The target was an RCK N-terminal domain-containing protein from a Blastocatellia bacterium, possibly a single domain of the full protein. Its site combined charged loops with hydrophobic residues on and beside neighbouring strands, and the binder was an antibody Fv. All structures and outcomes here came from computational prediction rather than measurement, and real binding may differ.

Target sequence: MFRRVRHKPKLEDRLKCAWCGDDIADDVELFGIGAKARPDIDLAGQEGTLIDIFLARKDRNVQALVVTRDSPAKREGRDLLFVACGESCAEALRQAVGKEIELA

Starting antibody: VH: QVQLVESGGGVVQPGGSLRLSCAASGFYFSSNSLHWVRQVPGKGLEWVAIIGLLDAPIYYADSVQGRFTISRDNSKKTLFLRMNSLRAEDTAVYYCAKASIQSGSLSYWGQGTLVTVSS VL: DIQMTQSPSTLSASVGDRVTITCRASQGIDDDLAWYQQKPGKAPKLLIYKASSLQSGVPSRFSGSGSGTEFTLTITSLQPEDFATYYCQQNDDLWTFGQGTKVEIK

Co-folded model of the target and the binder:
Amino acid sequence: MFRRVRHKPKLEDRLKCAWCGDDIADDVELFGIGAKARPDIDLAGQEGTLIDIFLARKDRNVQALVVTRDSPAKREGRDLLFVACGESCAEALRQAVGKEIELA
Amino acid sequence: QVQLVESGGGVVQPGGSLRLSCAASGFYFSSNSLHWVRQVPGKGLEWVAIIGLLDAPIYYADSVQGRFTISRDNSKKTLFLRMNSLRAEDTAVYYCAKASIQSGSLSYWGQGTLVTVSS
Amino acid sequence: DIQMTQSPSTLSASVGDRVTITCRASQGIDDDLAWYQQKPGKAPKLLIYKASSLQSGVPSRFSGSGSGTEFTLTITSLQPEDFATYYCQQNDDLWTFGQGTKVEIK
Repeated sequence: MFRRVRHKPKLEDRLKCAWCGDDIADDVELFGIGAKARPDIDLAGQEGTLIDIFLARKDRNVQALVVTRDSPAKREGRDLLFVACGESCAEALRQAVGKEIELA
Repeated sequence: QVQLVESGGGVVQPGGSLRLSCAASGFYFSSNSLHWVRQVPGKGLEWVAIIGLLDAPIYYADSVQGRFTISRDNSKKTLFLRMNSLRAEDTAVYYCAKASIQSGSLSYWGQGTLVTVSS
Repeated sequence: DIQMTQSPSTLSASVGDRVTITCRASQGIDDDLAWYQQKPGKAPKLLIYKASSLQSGVPSRFSGSGSGTEFTLTITSLQPEDFATYYCQQNDDLWTFGQGTKVEIK
């Protein structure tokens, strides 16, 4: 089940790896996992922000970036982008998210 | 280390089009937000556009929305700005810049390329 | 859009002076403010990020303070290489620069 957490961009939030939780450094290669938001999730007004998505099967929140309407990612059908700091985190995240959310 | 080099500036007539390029090296290109910032000679800085990490967020200044398109080719590590429907007020030096991931501040800048829009 | 207003627009100073430049935001931006230095014919250089954090390689005579809507850049002992134009920039909502403050030799 998705759970949206009220979340103001830039208010002390740091970009983290969605799987391991480590802060993202400038010199780290990032991996993106795209997903479609469920129809009942209202992302209006949250484009370009970081929100928490609850993964019920893992009993944890994972951070996602809300994709903007004019971006290449949005045209590919992605509403959300989960950011990982490495291939193993990306694969784990892809499997966990994919069990609960349609990947794109 | 980090290098950003703009090219493609020149003289163009009003209503014309131009594509600027920014060759980048020394960082994971697709993993970082990149910006265009412009400056009319002798005037202040004006932010133009961002393409965010992993190409997810894209934003434009109101003054260029609908006329300019930011994009990048991750395999060539090159950032682009396609400028259409150019006006005299678009005359400026155009800089590309790399943002720091956590602060969003522009920590590295190219040396700029001049665009002159005149008849 | 968030408007950023710098004061003064131009400032004349001597080497050794303490210089203060102010930047005001049209709405609260928390600490999402940066300061840049630009010399003629050169690209801008980041000095301060997150209102008060000193960028690596920037001399400690530069400092930033403020939050919300009022921000200050201070140079505690002006050096010959500090004669330049200074810009603030918010990035709380989009990216907006102030109009600049030119620091000139008296």

Residues were numbered sequentially along each chain, without an antibody numbering scheme. In the starting model, heavy-chain CDR-H1 lay along target D27 to L30. CDR-H2 covered target L30, L65, L81, V83 and the stretch from T68 to P72, while CDR-H3 met target R14, L15, I24 and D26. The light chain touched target K8 and K10. Each step was made on the baseline, the best design so far, and compared with it.

## Step 1: CDR-H2 and CDR-L1

Heavy-chain L53D/L54R with light-chain D32Y greatly reduced predicted binding. Both leucines had rested against target L30, with L54 also reaching L81 and V83, and light-chain D32 had touched target K10. The variant could not be placed reliably. Charges probably suited the hydrophobic patch poorly, although no change was tested alone.

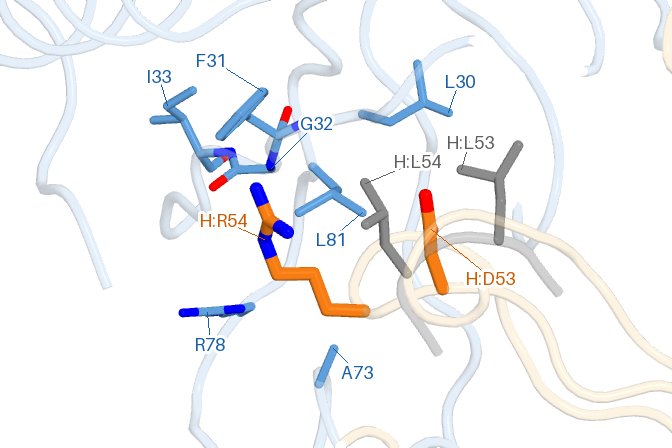
Heavy-chain L53D/L54R near target L30 and L81, with the variant laid onto the earlier pose (old side chains gray, new ones orange, target residues blue). In every panel, a dashed line is a polar contact in that particular model; the text follows the consensus of the predictions, so the two can differ.

## Step 2: CDR-H2 and CDR-H3

Heavy-chain Y59L/Q102A came out far behind in the prediction. Y59 had hydrogen-bonded to the target E47 backbone and lain against T68. Q102 had contacted target R14 and L15 and bonded to the backbones of L15 and I24. Neither replacement could make those side-chain hydrogen bonds, which may explain why no dependable pose emerged.

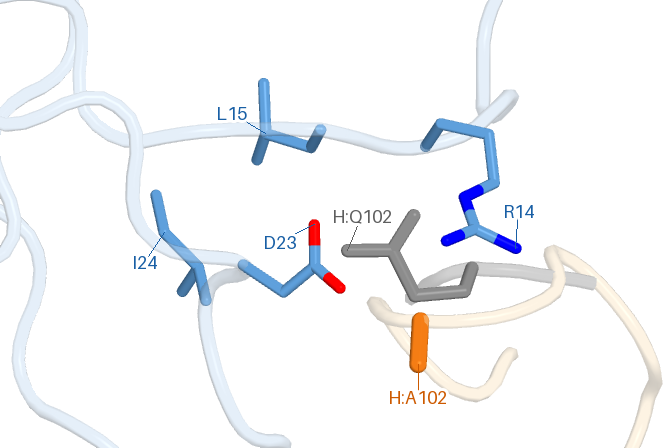
Heavy-chain Q102A beside target R14, L15 and I24.

## Step 3: CDR-H3 and CDR-L1

With heavy-chain I101F and light-chain D31K, predicted binding fell sharply. I101 had sat against target I24 and D26, its backbone bonded to D26, while light-chain D31 had made no lasting contact. The pose became uncertain. A rigid ring may have fitted badly, or the added lysine may have been repelled by the target's nearby lysines.

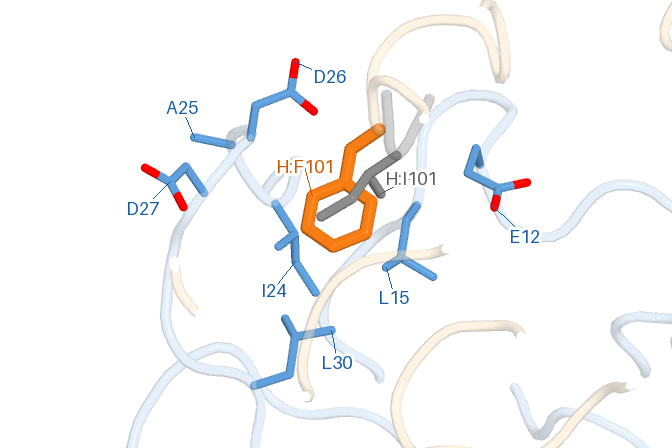
Heavy-chain I101F near target L15, I24 and D26.

## Step 4: All three heavy-chain CDRs

Heavy-chain Y28N/L53K/Q102K also left predicted binding greatly reduced, with no trustworthy pose. The changes removed a ring lying along target D27, V28 and E29, replaced a leucine touching target L30, and put a positive charge where Q102 had met target R14. Any of these could have contributed.

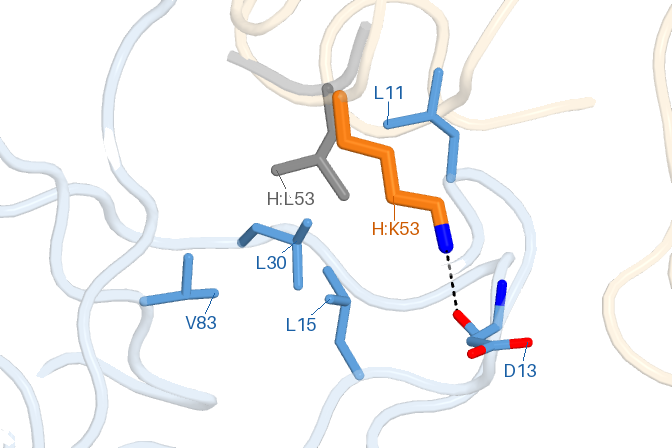
Heavy-chain L53K near target L11, L15 and L30.

## Step 5: Heavy-chain position 59

Heavy-chain Y59E left predicted binding essentially unchanged. Glutamate lost the hydrogen bond to the target E47 backbone and only grazed target K8 and T68. That bond therefore appeared dispensable, although proximity to the positive K8 may have offered some compensation.

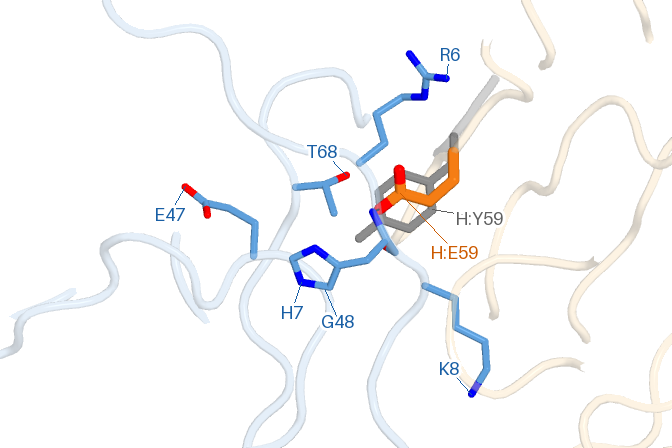
Heavy-chain Y59E among target K8, E47 and T68.

## Step 6: Heavy-chain position 59

Predicted binding was reduced by heavy-chain Y59M. Methionine kept neither the bond to target E47 nor the packing against T68, and found no stable partner. Since glutamate had been tolerated, the cost may have come from losing touch with the target altogether.

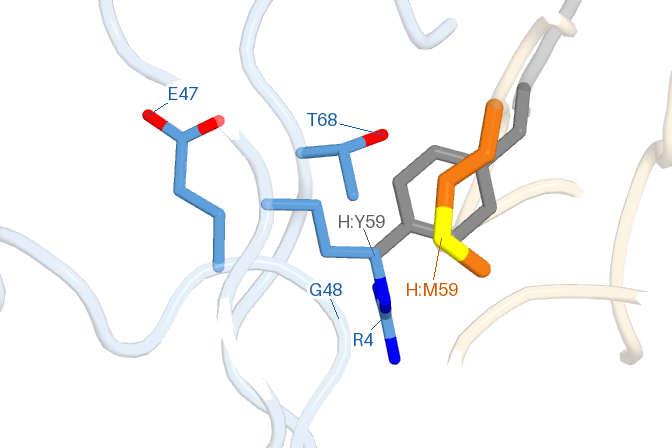
Heavy-chain Y59M near target E47, G48 and T68.

## Step 7: CDR-H2 and CDR-H3

Heavy-chain Y59W/S103D came out level with the baseline in the prediction. Tryptophan lay against target K8, E47 and T68 without the tyrosine's hydrogen bond, and light-chain L94 gained contact with target H7. Heavy-chain position 103 exchanged a faint contact with target K10 for one with E12. The extra packing brought no net gain, so the starting design remained the baseline.

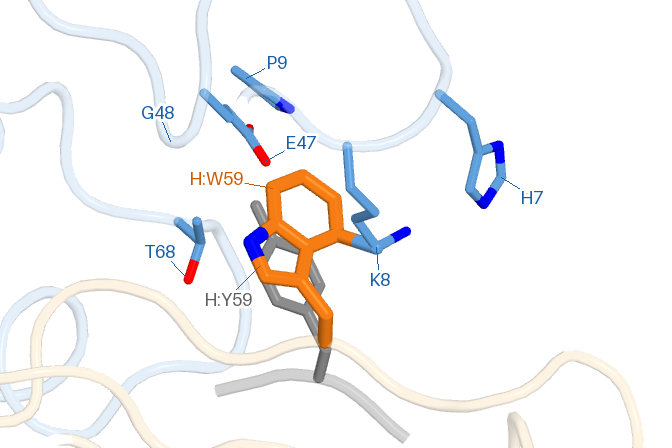
Heavy-chain Y59W beside target K8, E47 and T68.

## Step 8: CDR-H2 and CDR-L3

Heavy-chain L54F with light-chain D92Q improved predicted binding. Phenylalanine retained the contacts with target L30, L81 and V83 and extended to F31 and G32. Light-chain position 92 still only brushed the target, at K8 and K10 instead of P9 and K10. Heavy-chain L53 shifted from target L30 to V83, and heavy-chain S31 and Y59 lost their hydrogen bonds to the target backbone.

Fuller coverage of the hydrophobic patch was a plausible cause, but the two changes were not separated. Both were carried forward.

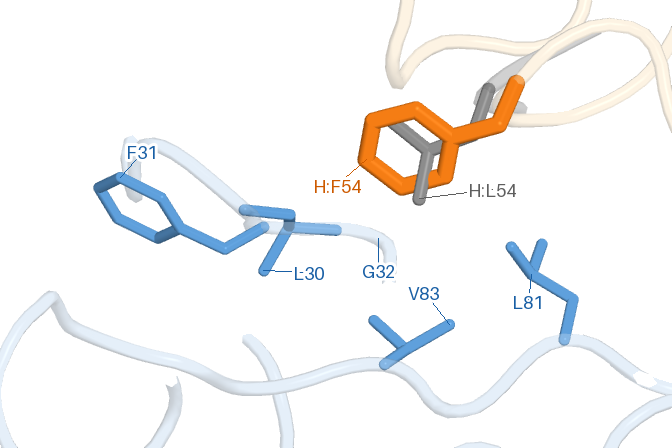
Heavy-chain L54F against target L30, F31, G32, L81 and V83.

## Step 9: CDR-H2 and CDR-L3

Heavy-chain L53E/D55I with light-chain W95Y finished far behind in the prediction. The antibody adopted a different pose. Heavy-chain position 53 left target V83 and formed a salt bridge with R78, close to the like-charged E76. Heavy-chain position 55 moved from target P72 to H7, K8, P9 and L65, and light-chain position 95 from target K8 to H7. These new contacts evidently did not make up for the original arrangement.

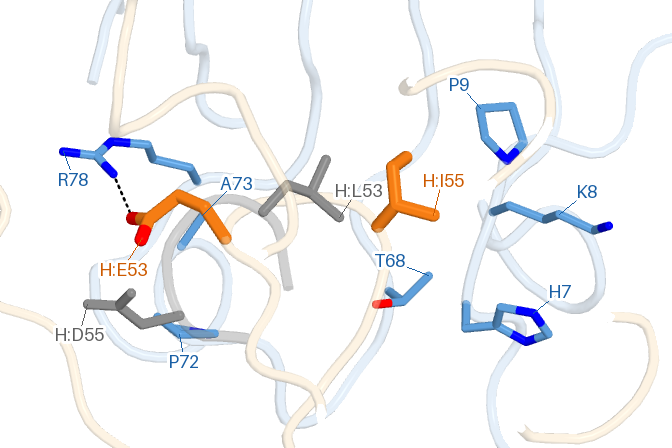
Heavy-chain L53E/D55I with target H7, K8, P72 and R78, the old binder laid onto the new pose.

## Step 10: CDR-H2 and CDR-H3

Heavy-chain Y59Q/I101V reduced predicted binding. Valine preserved the isoleucine's contacts with target I24 and D26. Glutamine, however, lost contact with target R6, H7 and K8, where Y59 had come to rest. A salt bridge from heavy-chain D62 to target R6 and light-chain contacts with K8 also disappeared. This pointed to position 59, without proving it responsible.

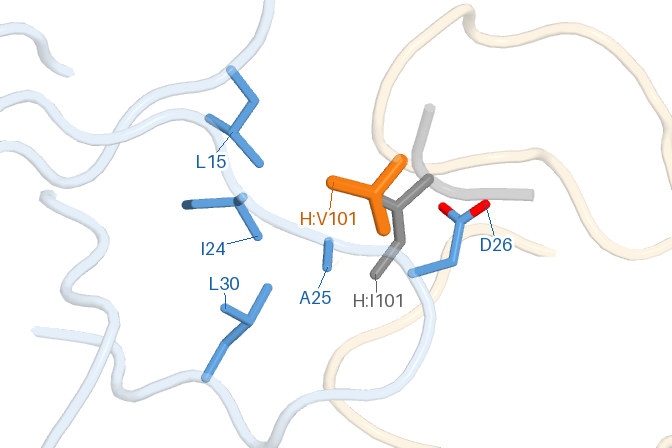
Heavy-chain I101V beside target I24 and D26.

## Step 11: Heavy-chain position 57

Heavy-chain P57Y greatly improved predicted binding. Proline had touched only target L65, whereas tyrosine spanned L11, L65 and T68. Some neighbouring contacts were lost, including the bond from the heavy-chain I58 backbone to target T68. Because the change was made alone, the gain belonged to it, probably through the ring burying hydrophobic surface beyond the proline's reach. The variant became the baseline.

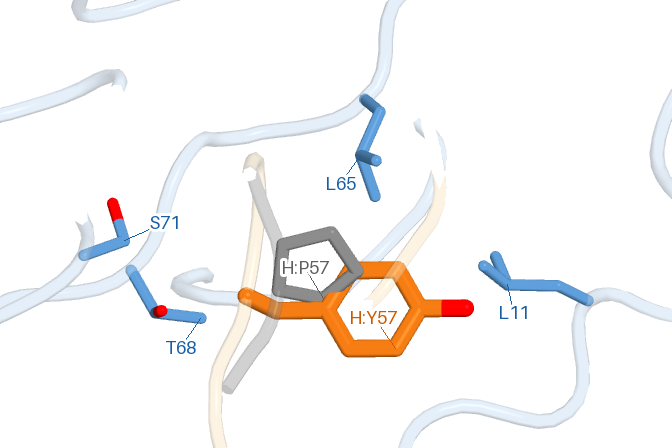
Heavy-chain P57Y against target L11, L65 and T68.

## Step 12: CDR-H2 and CDR-H3

Heavy-chain L53Y/F54L/I101R came out ahead in the prediction. Where L53 had made only glancing contacts, tyrosine packed against target L15 and L30 and hydrogen-bonded to the L11 backbone. The restored L54 covered less than phenylalanine, touching target L30 and L81.

R101 kept the contact with target I24 and the backbone bond to D26, extended across L15, A25 and L30, and bonded to the backbones of A25 and V28. Its own backbone paired with that of target R14, and heavy-chain S33 gained a bond to target E12. Tyrosine and arginine each offered a nonpolar body with a hydrogen-bonding tip, which seemed to suit hydrophobic residues bordered by exposed backbone. All three changes were kept, their separate contributions unresolved.

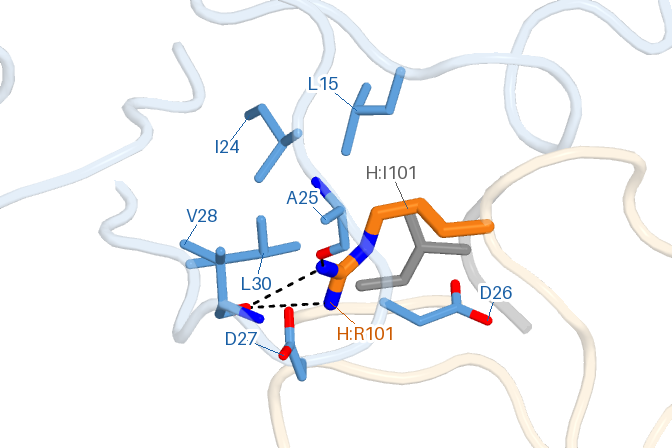
Heavy-chain I101R among target L15, I24, A25, D26 and V28.

## Step 13: CDR-H2

Predicted binding dropped steeply with heavy-chain Y53L/L54I/D55A. L53 kept target L30 but lost L15 and the bond to L11, while I54 touched only L81. A55 reproduced the aspartate's contacts with target P72 and A73. Heavy-chain R101 also lost its packing against target L15 and I24, suggesting that the two loops supported each other over this patch.

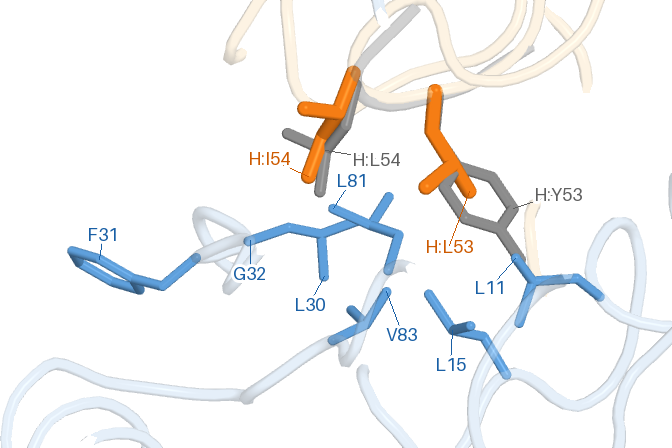
Heavy-chain Y53L/L54I near target L11, L15, L30 and L81.

## Step 14: CDR-H1 and CDR-H2

Heavy-chain S33N/Y53K fell behind the baseline in the prediction. Asparagine kept the bond to target E12, and lysine matched the tyrosine's contacts with L11, L15 and L30, so the direct contacts did not explain the decline. Nearby, heavy-chain H35 gained a bond to target E12 while heavy-chain Y57 lost one, and heavy-chain R101 lost hold of target R14 and L15.

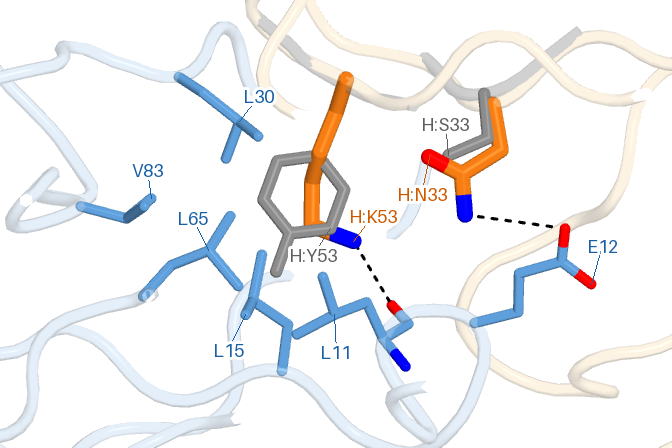
Heavy-chain S33N/Y53K near target L11, E12, L15 and L30.

## Step 15: Heavy-chain position 103

After heavy-chain S103I, predicted binding was about the same. Isoleucine only skimmed target D13, and the backbone bonds from heavy-chain positions 102 to 104 to target R14 and E12 were lost, while heavy-chain S100 gained packing against target D26. This backbone pairing apparently mattered little on balance. The change was not retained.

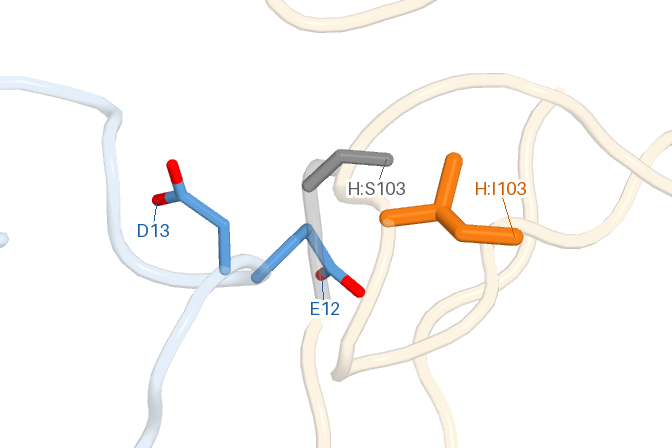
Heavy-chain S103I beside target E12 and D13.

## Step 16: CDR-H2 and CDR-L3

Heavy-chain D55E/Y59K with light-chain N91H lowered predicted binding. E55 kept the contacts with target P72 and A73, while K59 left target T68 and bonded to the G48 backbone. Light-chain position 91 stayed marginal, moving from target P9 to D13. The heavy-chain A56 bond to target S71 and part of the CDR-H3 backbone pairing were lost. No single cause stood out.

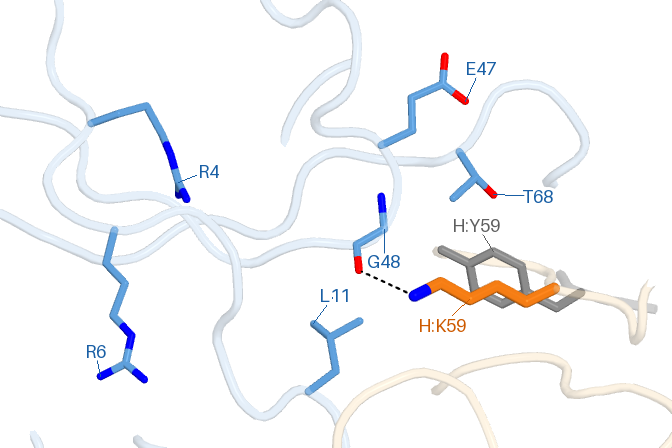
Heavy-chain Y59K near target E47, G48 and T68.

## Step 17: All three heavy-chain CDRs

Heavy-chain Y28S/Y59P/S103A greatly reduced predicted binding. Serine retained only a trace of contact with target E29, where tyrosine had covered D27 to E29. Neither P59 nor A103 held the target, and heavy-chain Y57 lost its bond to target E12. Since position 103 had tolerated isoleucine, the two lost tyrosines were the likelier cause, with proline perhaps also distorting the backbone.

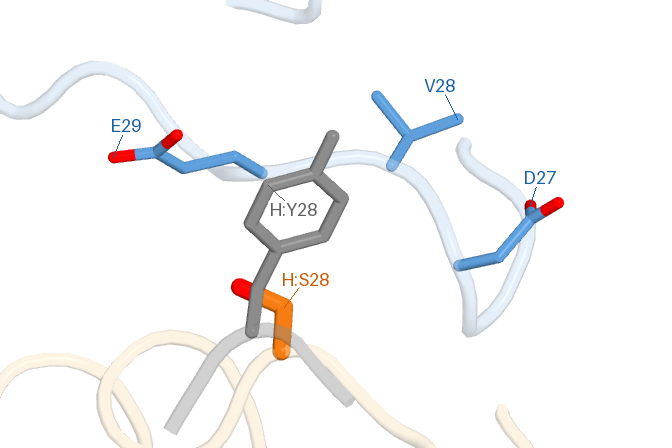
Heavy-chain Y28S beside target D27, V28 and E29.

## Final design

The best design came from step 12 and differed from the start by heavy-chain L53Y/P57Y/I101R and light-chain D92Q. It came out far ahead of the starting antibody in the prediction, with a confidently modelled interface.

Final antibody: VH: QVQLVESGGGVVQPGGSLRLSCAASGFYFSSNSLHWVRQVPGKGLEWVAIIGYLDAYIYYADSVQGRFTISRDNSKKTLFLRMNSLRAEDTAVYYCAKASRQSGSLSYWGQGTLVTVSS VL: DIQMTQSPSTLSASVGDRVTITCRASQGIDDDLAWYQQKPGKAPKLLIYKASSLQSGVPSRFSGSGSGTEFTLTITSLQPEDFATYYCQQNQDLWTFGQGTKVEIK

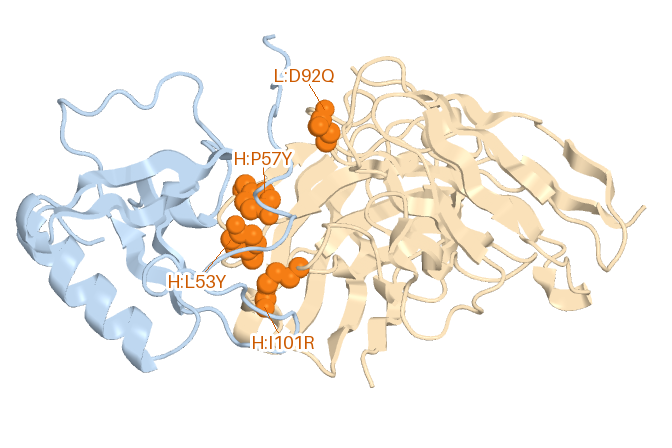
The whole final complex, with the target pale blue, the binder pale orange and the side chains that differed from the start as orange spheres.

## What the target wanted from a binder

The predictions favored broad coverage of the target's hydrophobic residues by the heavy chain. The clearest preference was for tyrosine at heavy-chain 57, spanning target L11, L65 and T68 and, in the final model, bonding to E12. Supported as a set were heavy-chain Y53 over target L15 and L30, a hydrophobic residue at heavy-chain 54 against target L30 and L81, and heavy-chain R101 reaching the target backbone at A25 and V28.

Around this core, the favored design kept heavy-chain Y28 along target D27 to E29, heavy-chain Y59 against T68, and the CDR-H2 backbone bonded to T68, S71 and A73. Polar partners met the target's acidic residues: heavy-chain K98 and S100 at D26, heavy-chain S33 at E12, and light-chain K50 at D13. Heavy-chain 103 appeared tolerant, and heavy-chain 59 accepted glutamate or tryptophan without gain.

The predictions disfavored variants with charges at heavy-chain 53 or 54, small residues at heavy-chain 28, or replacements at heavy-chain 59 that lost contact with the target. Most of these warnings came from combined changes, so they applied more firmly to the combinations than to any one residue.